# Editing a minibinder against a Sphingomonadales antibiotic biosynthesis monooxygenase

Target sequence: MIRSARWIELVACPGRERDVAAFLIDALPVAQRDEGVRCWFGIRLDHSTFAIFYAFDSGEVGEAQFSAAFAEVLKDRSGSLLSQEPKIRSADVLAAKLREGD

Starting binder, 80 residues: SGELTRRIFKAHDEVMSILRRGAKNVGRKEAEDLIKELEGLKAEAEEKARKFPDKLGYPLLAAWTKYQILAVEKLLREQQ

Here is the predicted structure of the unmutated complex.
Amino acid sequence: MIRSARWIELVACPGRERDVAAFLIDALPVAQRDEGVRCWFGIRLDHSTFAIFYAFDSGEVGEAQFSAAFAEVLKDRSGSLLSQEPKIRSADVLAAKLREGD
Amino acid sequence: SGELTRRIFKAHDEVMSILRRGAKNVGRKEAEDLIKELEGLKAEAEEKARKFPDKLGYPLLAAWTKYQILAVEKLLREQQ
Repeated sequence: MIRSARWIELVACPGRERDVAAFLIDALPVAQRDEGVRCWFGIRLDHSTFAIFYAFDSGEVGEAQFSAAFAEVLKDRSGSLLSQEPKIRSADVLAAKLREGD
Repeated sequence: SGELTRRIFKAHDEVMSILRRGAKNVGRKEAEDLIKELEGLKAEAEEKARKFPDKLGYPLLAAWTKYQILAVEKLLREQQ
């Protein structure tokens, strides 16, 4: 059962918007390999503002391998890519619906 | 995406196979050979990250491959 979620807000430096978008697109196949991640969305909110929303099951290891790798890259590369530090929020999931496999 | 991603994901299938069998059912040479393969793939991803520093998919693949190596190494330690 999905119990936990994370919201990460990313604000791209001027002229780096396409690089942030490409990073989110490139991350999807890796996120799909991590069975601890039940859903993952790379989101563009406006011209320079992006987000990642993802959710995971209760009782999963606190750091999924993808989540750890993704955070590591953001920490290492954010200084030239983002105009502010990533804003990270953790949340409890009160209700969830995912359509299971067609 | 591309050829390097495909090769890393194929190696990840092998990692998952080993982890599902558990330490008692995996040959040491099999696990060591997989670690060597993963280290080569990680090095390739790191090289591409240096050549294309704005393409953050490459350092992501490298970091994720590192975690695959750590998982197989943990399994090997459990055999001891």

All structures here are computed models of the complex, and all binding outcomes are predictions rather than measurements.

## Step 1: threonine 5 to glutamine

In the Gln5 variant, the predicted bond with the target is stronger than in the starting design. Thr5, on the binder's first helix, has no lasting contact, whereas glutamine rests against target Pro29, probably thanks to its longer reach. This variant becomes the running best.

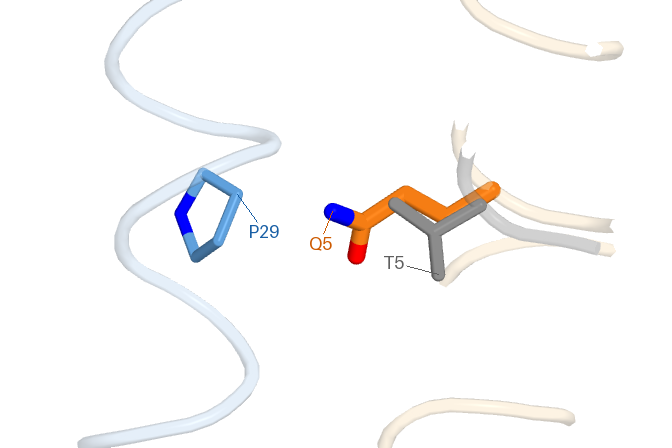
Threonine 5 to glutamine beside target Pro29, with the old side chain gray, the new one orange and target residues blue. Here and below, any dashes link polar atoms that lie close in one sampled model; the text goes by what most predictions agree on, which may be fewer bonds.

## Step 2: methionine 16 to phenylalanine, arginine 20 to glutamate, leucine 56 to glycine, leucine 61 to isoleucine

With these edits, the binder is predicted to fall far short of the running best. On its first helix, Phe16 only grazes the target, and Glu20 forfeits arginine's salt bridge to target Glu35. On its third, Gly56 gives up leucine's packing against target Phe23, Arg77 and Leu81, although Ile61 fits closer to target Val30. The losses plausibly outweigh that gain, and all four edits are dropped.

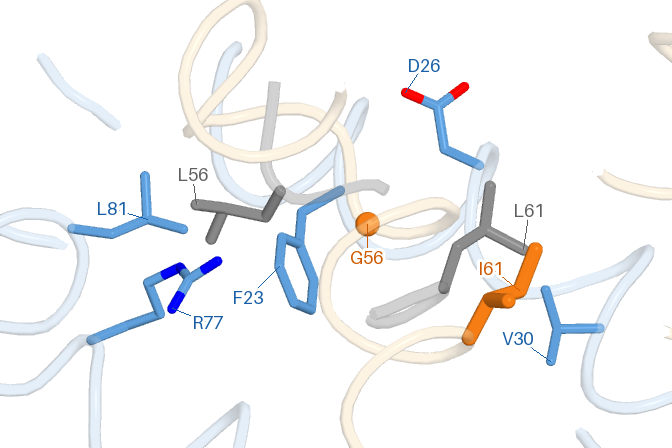
Leucine 56 to glycine and leucine 61 to isoleucine, with target Phe23, Val30, Arg77 and Leu81.

## Step 3: glutamine 68 to arginine

After this edit, the modeled binder holds the target far more loosely than the running best does. Arginine, on the third helix, hydrogen-bonds to target Gln65, which glutamine only brushed. However, binder Gln5, His12 and Asp54 lose contacts with target Pro29, Arg33 and Arg16, respectively. The longer, charged side chain may unsettle the wider fit. Gln68 stays.

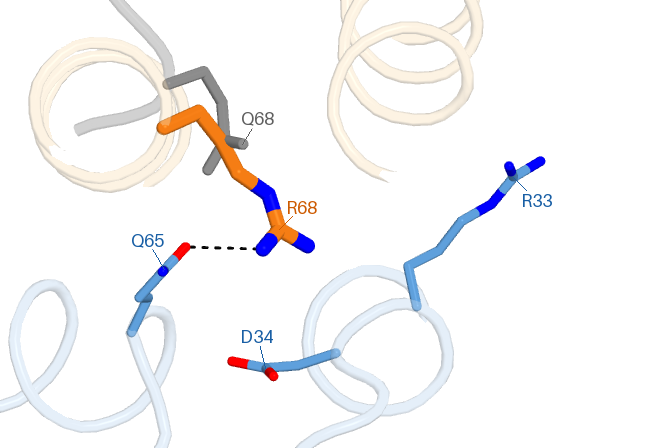
Glutamine 68 to arginine, with target Arg33, Asp34 and Gln65.

## Step 4: glutamine 5 to aspartate

Carrying Asp5, the binder forms a weaker predicted interaction than the running best. The contact with target Pro29 disappears. Like threonine, aspartate seems too short to reach it, so Gln5 stays.

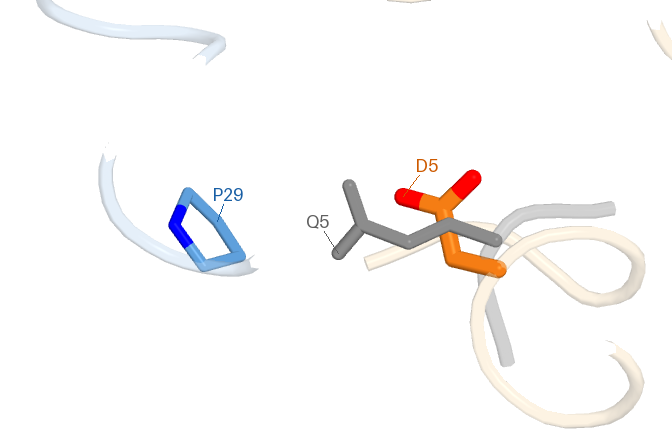
Glutamine 5 to aspartate beside target Pro29.

## Step 5: leucine 56 to histidine

In the His56 variant, the binder's predicted hold is weaker. Histidine keeps target Phe23 and adds Ala22 and a backbone hydrogen bond with Asp26, but leaves Arg77 and Leu81. Binder Phe9 and His12 also lose hydrogen bonds to target Arg33. The new contacts apparently cannot cover these losses, and the edit is set aside.

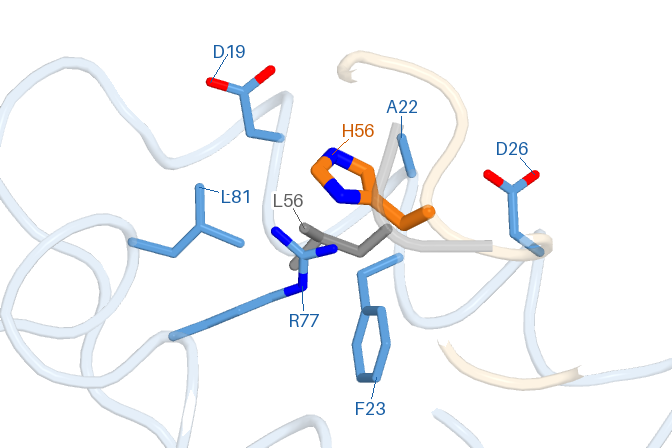
Leucine 56 to histidine, with target Ala22, Phe23, Asp26, Arg77 and Leu81.

## Step 6: phenylalanine 9 to tyrosine, tyrosine 67 to aspartate

The predicted effect of this pair is strongly detrimental. No reliable placement emerges, so new contacts cannot be read. Binder Phe9 had covered target Pro29, Val30 and Arg33, while binder Tyr67 lay on target Ala68 and Ala69 and hydrogen-bonded to Glu72. Either an added hydroxyl or a short acid could disturb such largely nonpolar contacts. Neither edit is kept.

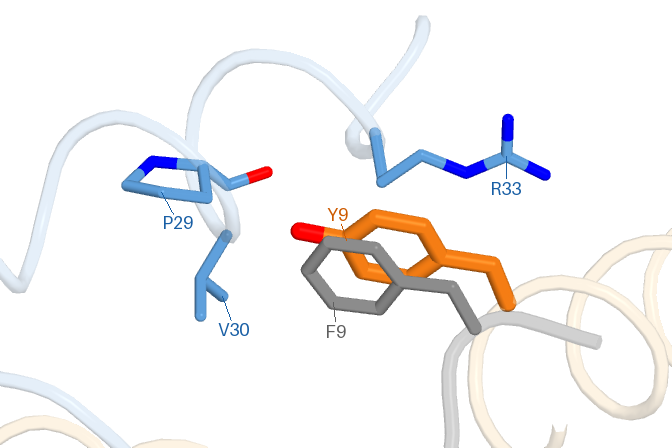
Phenylalanine 9 to tyrosine, with target Pro29, Val30 and Arg33.

## Step 7: histidine 12 to tyrosine, tyrosine 67 to glutamate

In this variant, the computed bond is stronger than in the running best. His12 contacted only target Arg33; tyrosine spreads along Arg33, Asp34 and Glu35 and hydrogen-bonds to the Glu35 backbone. Binder Trp64 also gains a hydrogen bond to target Asp34. Glu67 lies against target Gln65 and Ala68, though near the like charge of Glu72. Fuller coverage of the target's Asp34–Glu35 loop may explain the gain, but neither edit is tested alone. Both carry forward.

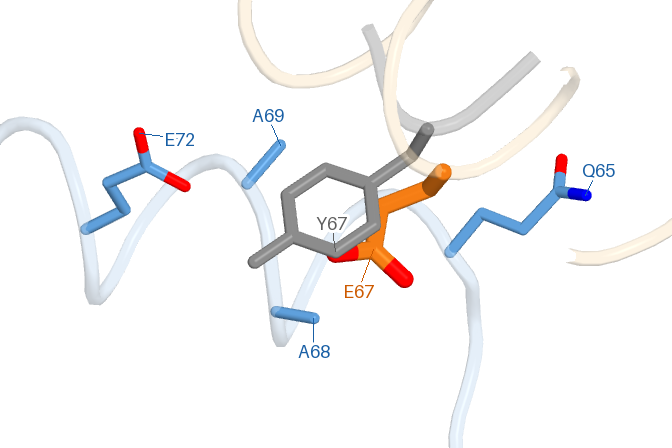
Tyrosine 67 to glutamate, with target Gln65, Ala68, Ala69 and Glu72.

## Step 8: tryptophan 64 to valine

The Val64 binder is predicted to underperform the running best by a wide margin. From the third helix, tryptophan spans target Val30, Arg33, Asp34, Gln65 and Ala69. Valine reaches only Val30 and Phe66, and binder Tyr12 loses its grip on the target loop. The large ring appears to support neighboring contacts as well as its own, and it stays.

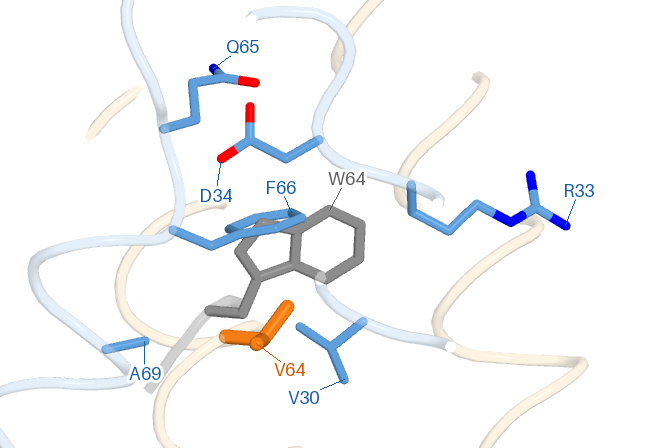
Tryptophan 64 to valine, with target Val30, Arg33, Asp34, Gln65, Phe66 and Ala69.

## Step 9: lysine 55 to asparagine

After this edit, the binder is expected to hold on about as tightly as the running best. Both side chains merely skim target Asp26 from a binder loop, so the charge here probably matters little. Lys55 stays.

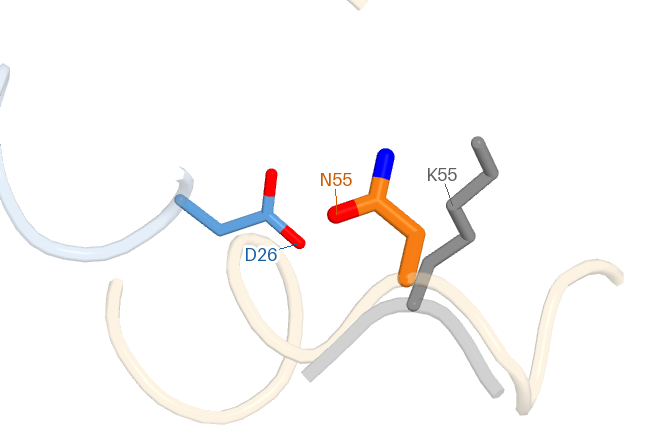
Lysine 55 to asparagine beside target Asp26.

## Step 10: lysine 51 to arginine, leucine 56 to histidine, proline 59 to alanine, glutamine 68 to asparagine

Carrying these edits, the binder forms a stronger predicted interaction than the running best. Position 51, on its second helix, stays clear of the target. His56 lies against target Phe23 and Asp26, with a backbone hydrogen bond involving Asp26 and, unlike in step 5, a hydrogen bond to Arg77. Ala59 contacts target Val73 where proline met Arg77, and Asn68 hydrogen-bonds to target Gln65.

Histidine alone was unfavorable earlier, so its value seems to depend on its surroundings; replacing the nearby proline might let it settle differently. All four edits carry forward, with the credit unassigned.

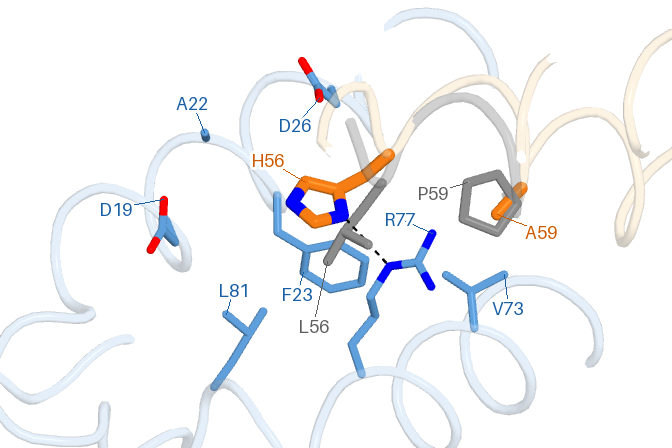
Leucine 56 to histidine and proline 59 to alanine, with target Phe23, Asp26, Val73 and Arg77.

## Step 11: phenylalanine 9 to isoleucine, tyrosine 12 to lysine, glycine 57 to tyrosine, asparagine 68 to serine

In this variant, the binder's modeled hold is much weaker. Ile9 retains only target Arg33, while binder Tyr57 takes over Pro29 and Val30. Lys12 leaves the target loop to hydrogen-bond with Gln65, which the shorter Ser68 scarcely reaches. Binder Asp13 also loses its salt bridge to target Arg33. Removing both first-helix rings is a plausible cause, and the set is dropped.

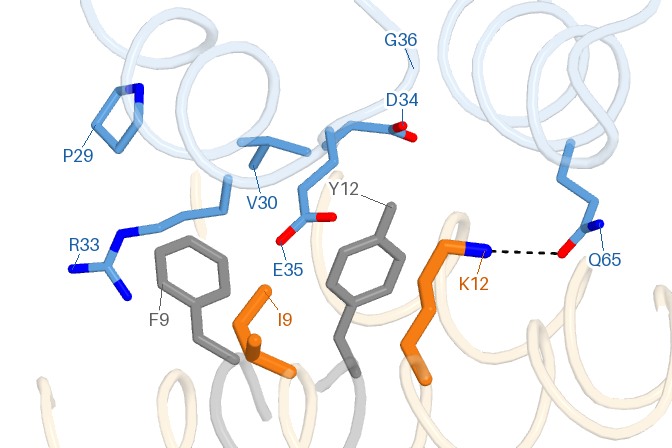
Tyrosine 12 to lysine and phenylalanine 9 to isoleucine, with target Pro29, Val30, Arg33, Asp34, Glu35 and Gln65.

## Step 12: alanine 59 to lysine, leucine 60 to alanine, glutamate 67 to glutamine, asparagine 68 to phenylalanine

The computed effect is strongly detrimental, leaving no dependable pose. Binder Leu60 had filled a hydrophobic patch of target Ala27, Val30, Ala69, Phe70 and Val73, which alanine is probably too small to cover. Lys59 could crowd target Val73, and Phe68 cannot repeat asparagine's side-chain hydrogen bond. These effects cannot be separated from each other or from Gln67, and no edit is kept.

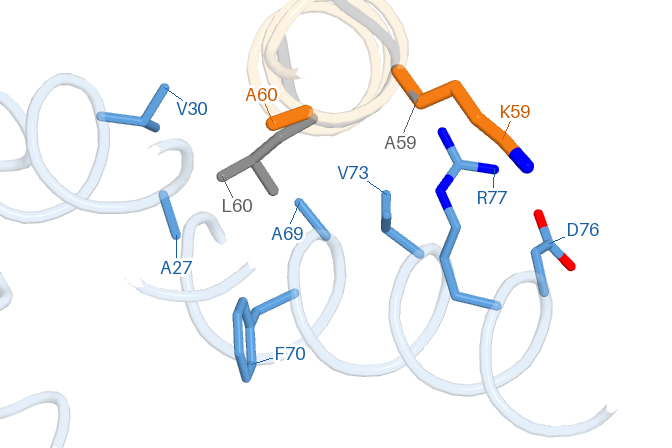
Leucine 60 to alanine and alanine 59 to lysine, laid onto the earlier design's pose, with target Val30, Phe70, Val73 and Arg77.

## Step 13: aspartate 13 to serine, valine 15 to serine, leucine 60 to phenylalanine, glutamate 67 to aspartate

In this variant, the predicted bond is far weaker than in the running best, again with no trustworthy placement. Ser13 cannot form a salt bridge with target Arg33, and Phe60 may be too bulky for leucine's patch. Binder Val15 was peripheral, while Asp67 shortens a side chain that lay along target Gln65, Ala68 and Ala69. The cause is unresolved, and the running best stands.

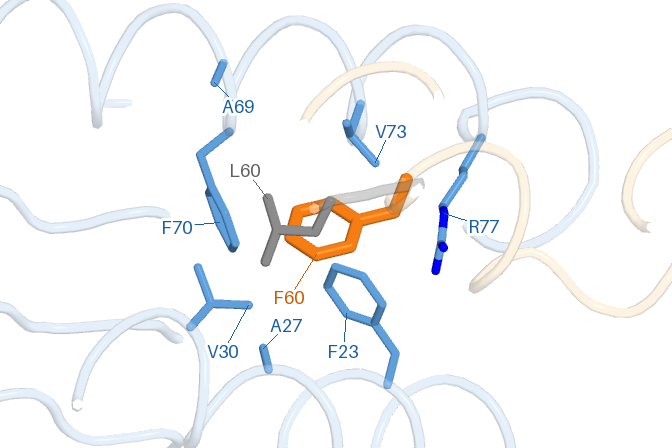
Leucine 60 to phenylalanine, with target Phe23, Ala27, Val30, Ala69, Phe70 and Val73.

## Step 14: leucine 60 to glutamine, glutamate 67 to arginine

With this pair, the binder is predicted to underperform the running best badly. It adopts a different pose, with Gln60 against target Gln65 and Ala68, and Arg67 touching target Phe66 and forming a salt bridge with Asp34. A polar amide likely suits the hydrophobic patch poorly, though the charge reversal may also drive the shift. Both edits are dropped.

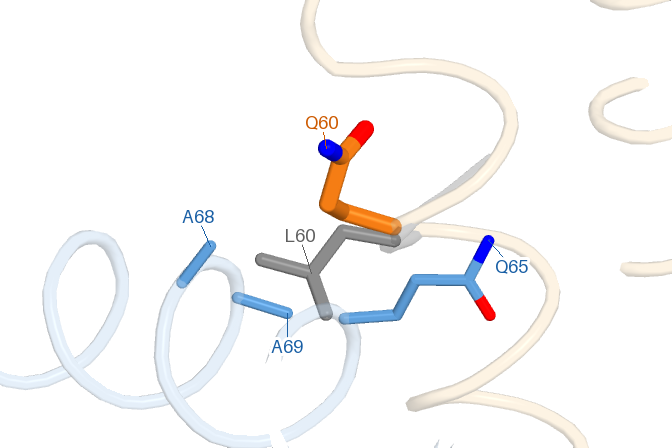
Leucine 60 to glutamine, with the old binder laid onto the new pose, near target Gln65, Ala68 and Ala69.

## Step 15: tryptophan 64 to lysine

After this edit, the modeled binder holds on far more loosely than the running best does. Lysine keeps target Val30 and Ala69 and forms a salt bridge with Asp34, but gives up Arg33 and Gln65. Binder Phe9 and Tyr12 lose packing too. As with valine, the missing ring surface seems decisive, so Trp64 stays.

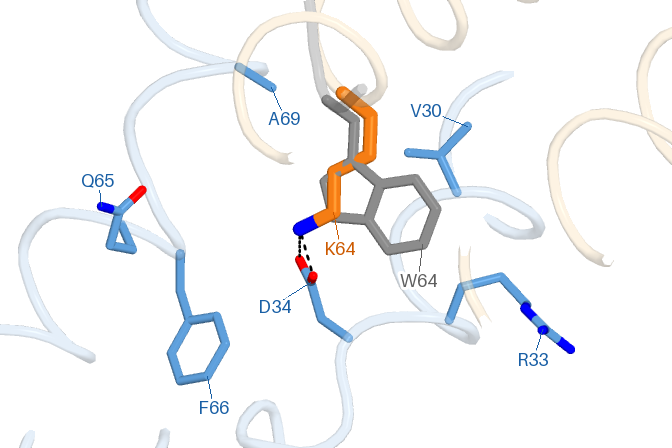
Tryptophan 64 to lysine, with target Val30, Arg33, Asp34, Gln65 and Ala69.

## Step 16: aspartate 13 to serine, alanine 63 to serine

Carrying these serines, the binder forms a much weaker predicted interaction than the running best. Ser13 reduces the salt bridge with target Arg33 to a hydrogen bond, and binder Trp64 slips off that arginine. Ser63 keeps alanine's contact with target Ala69 and adds a hydrogen bond to its backbone. The lost charge pair or a hydroxyl in a snug nonpolar spot could be responsible. Neither edit is kept.

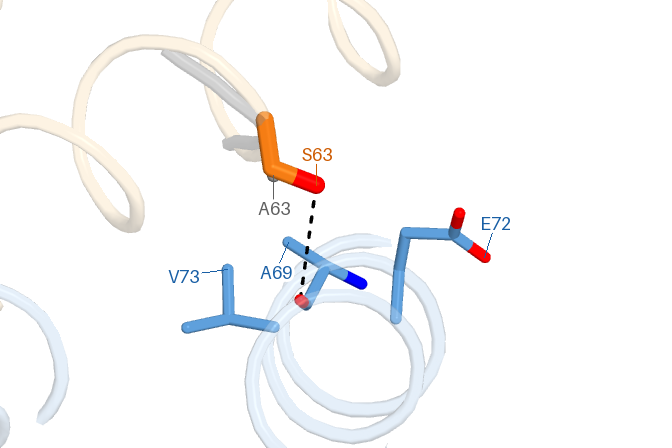
Alanine 63 to serine, with target Ala69, Glu72 and Val73.

## What this target wants from a binder

The overall best is the step 10 design, which carries the edits of steps 1, 7 and 10. Its interface is confidently modeled, and its predicted binding is far better than the starting design's.

Final sequence: SGELQRRIFKAYDEVMSILRRGAKNVGRKEAEDLIKELEGLKAEAEEKARRFPDKHGYALLAAWTKENILAVEKLLREQQ

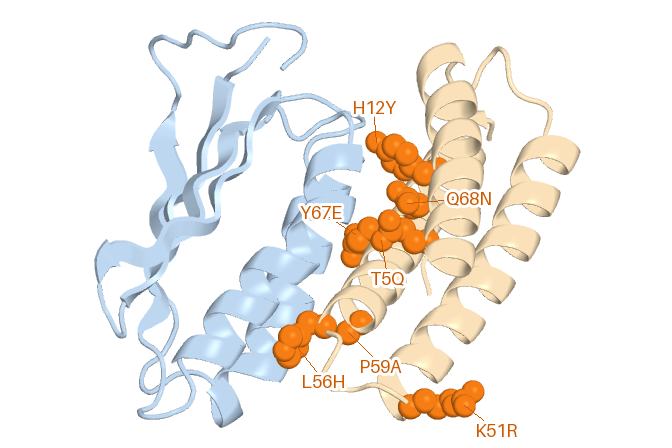
The final complex, with the target pale blue, the binder pale orange and side chains that differ from the start as orange spheres.

On the binder's third helix, the predictions favor tryptophan at 64, spanning target Val30, Arg33, Asp34 and Ala69, and a medium-sized aliphatic residue at 60 for the patch around target Phe70 and Val73. The Trp64 evidence is the cleaner, since Leu60 changes only alongside other edits. Small alanines at 59 and 63 fit against the target helix. Around them, binder His56, Lys66 and Asn68 make polar links to target Arg77, Glu72 and Gln65, respectively.

On the first helix, the predictions favor rings at 9 and 12, covering target Pro29 through Glu35, and an acid at 13 facing target Arg33. Binder Arg20 pairs with target Glu35. Glutamine does better at 5 than the shorter residues tried, although its Pro29 contact is not among the final design's main ones.

The predictions argue against replacing Trp64 with smaller side chains, placing arginine at 68, and introducing His56 without its accompanying edits. Changes to Phe9, Asp13 or Leu60 also deserve caution, as every combination containing one fares far worse. A new hydrogen bond or salt bridge is not expected to help when it costs established packing.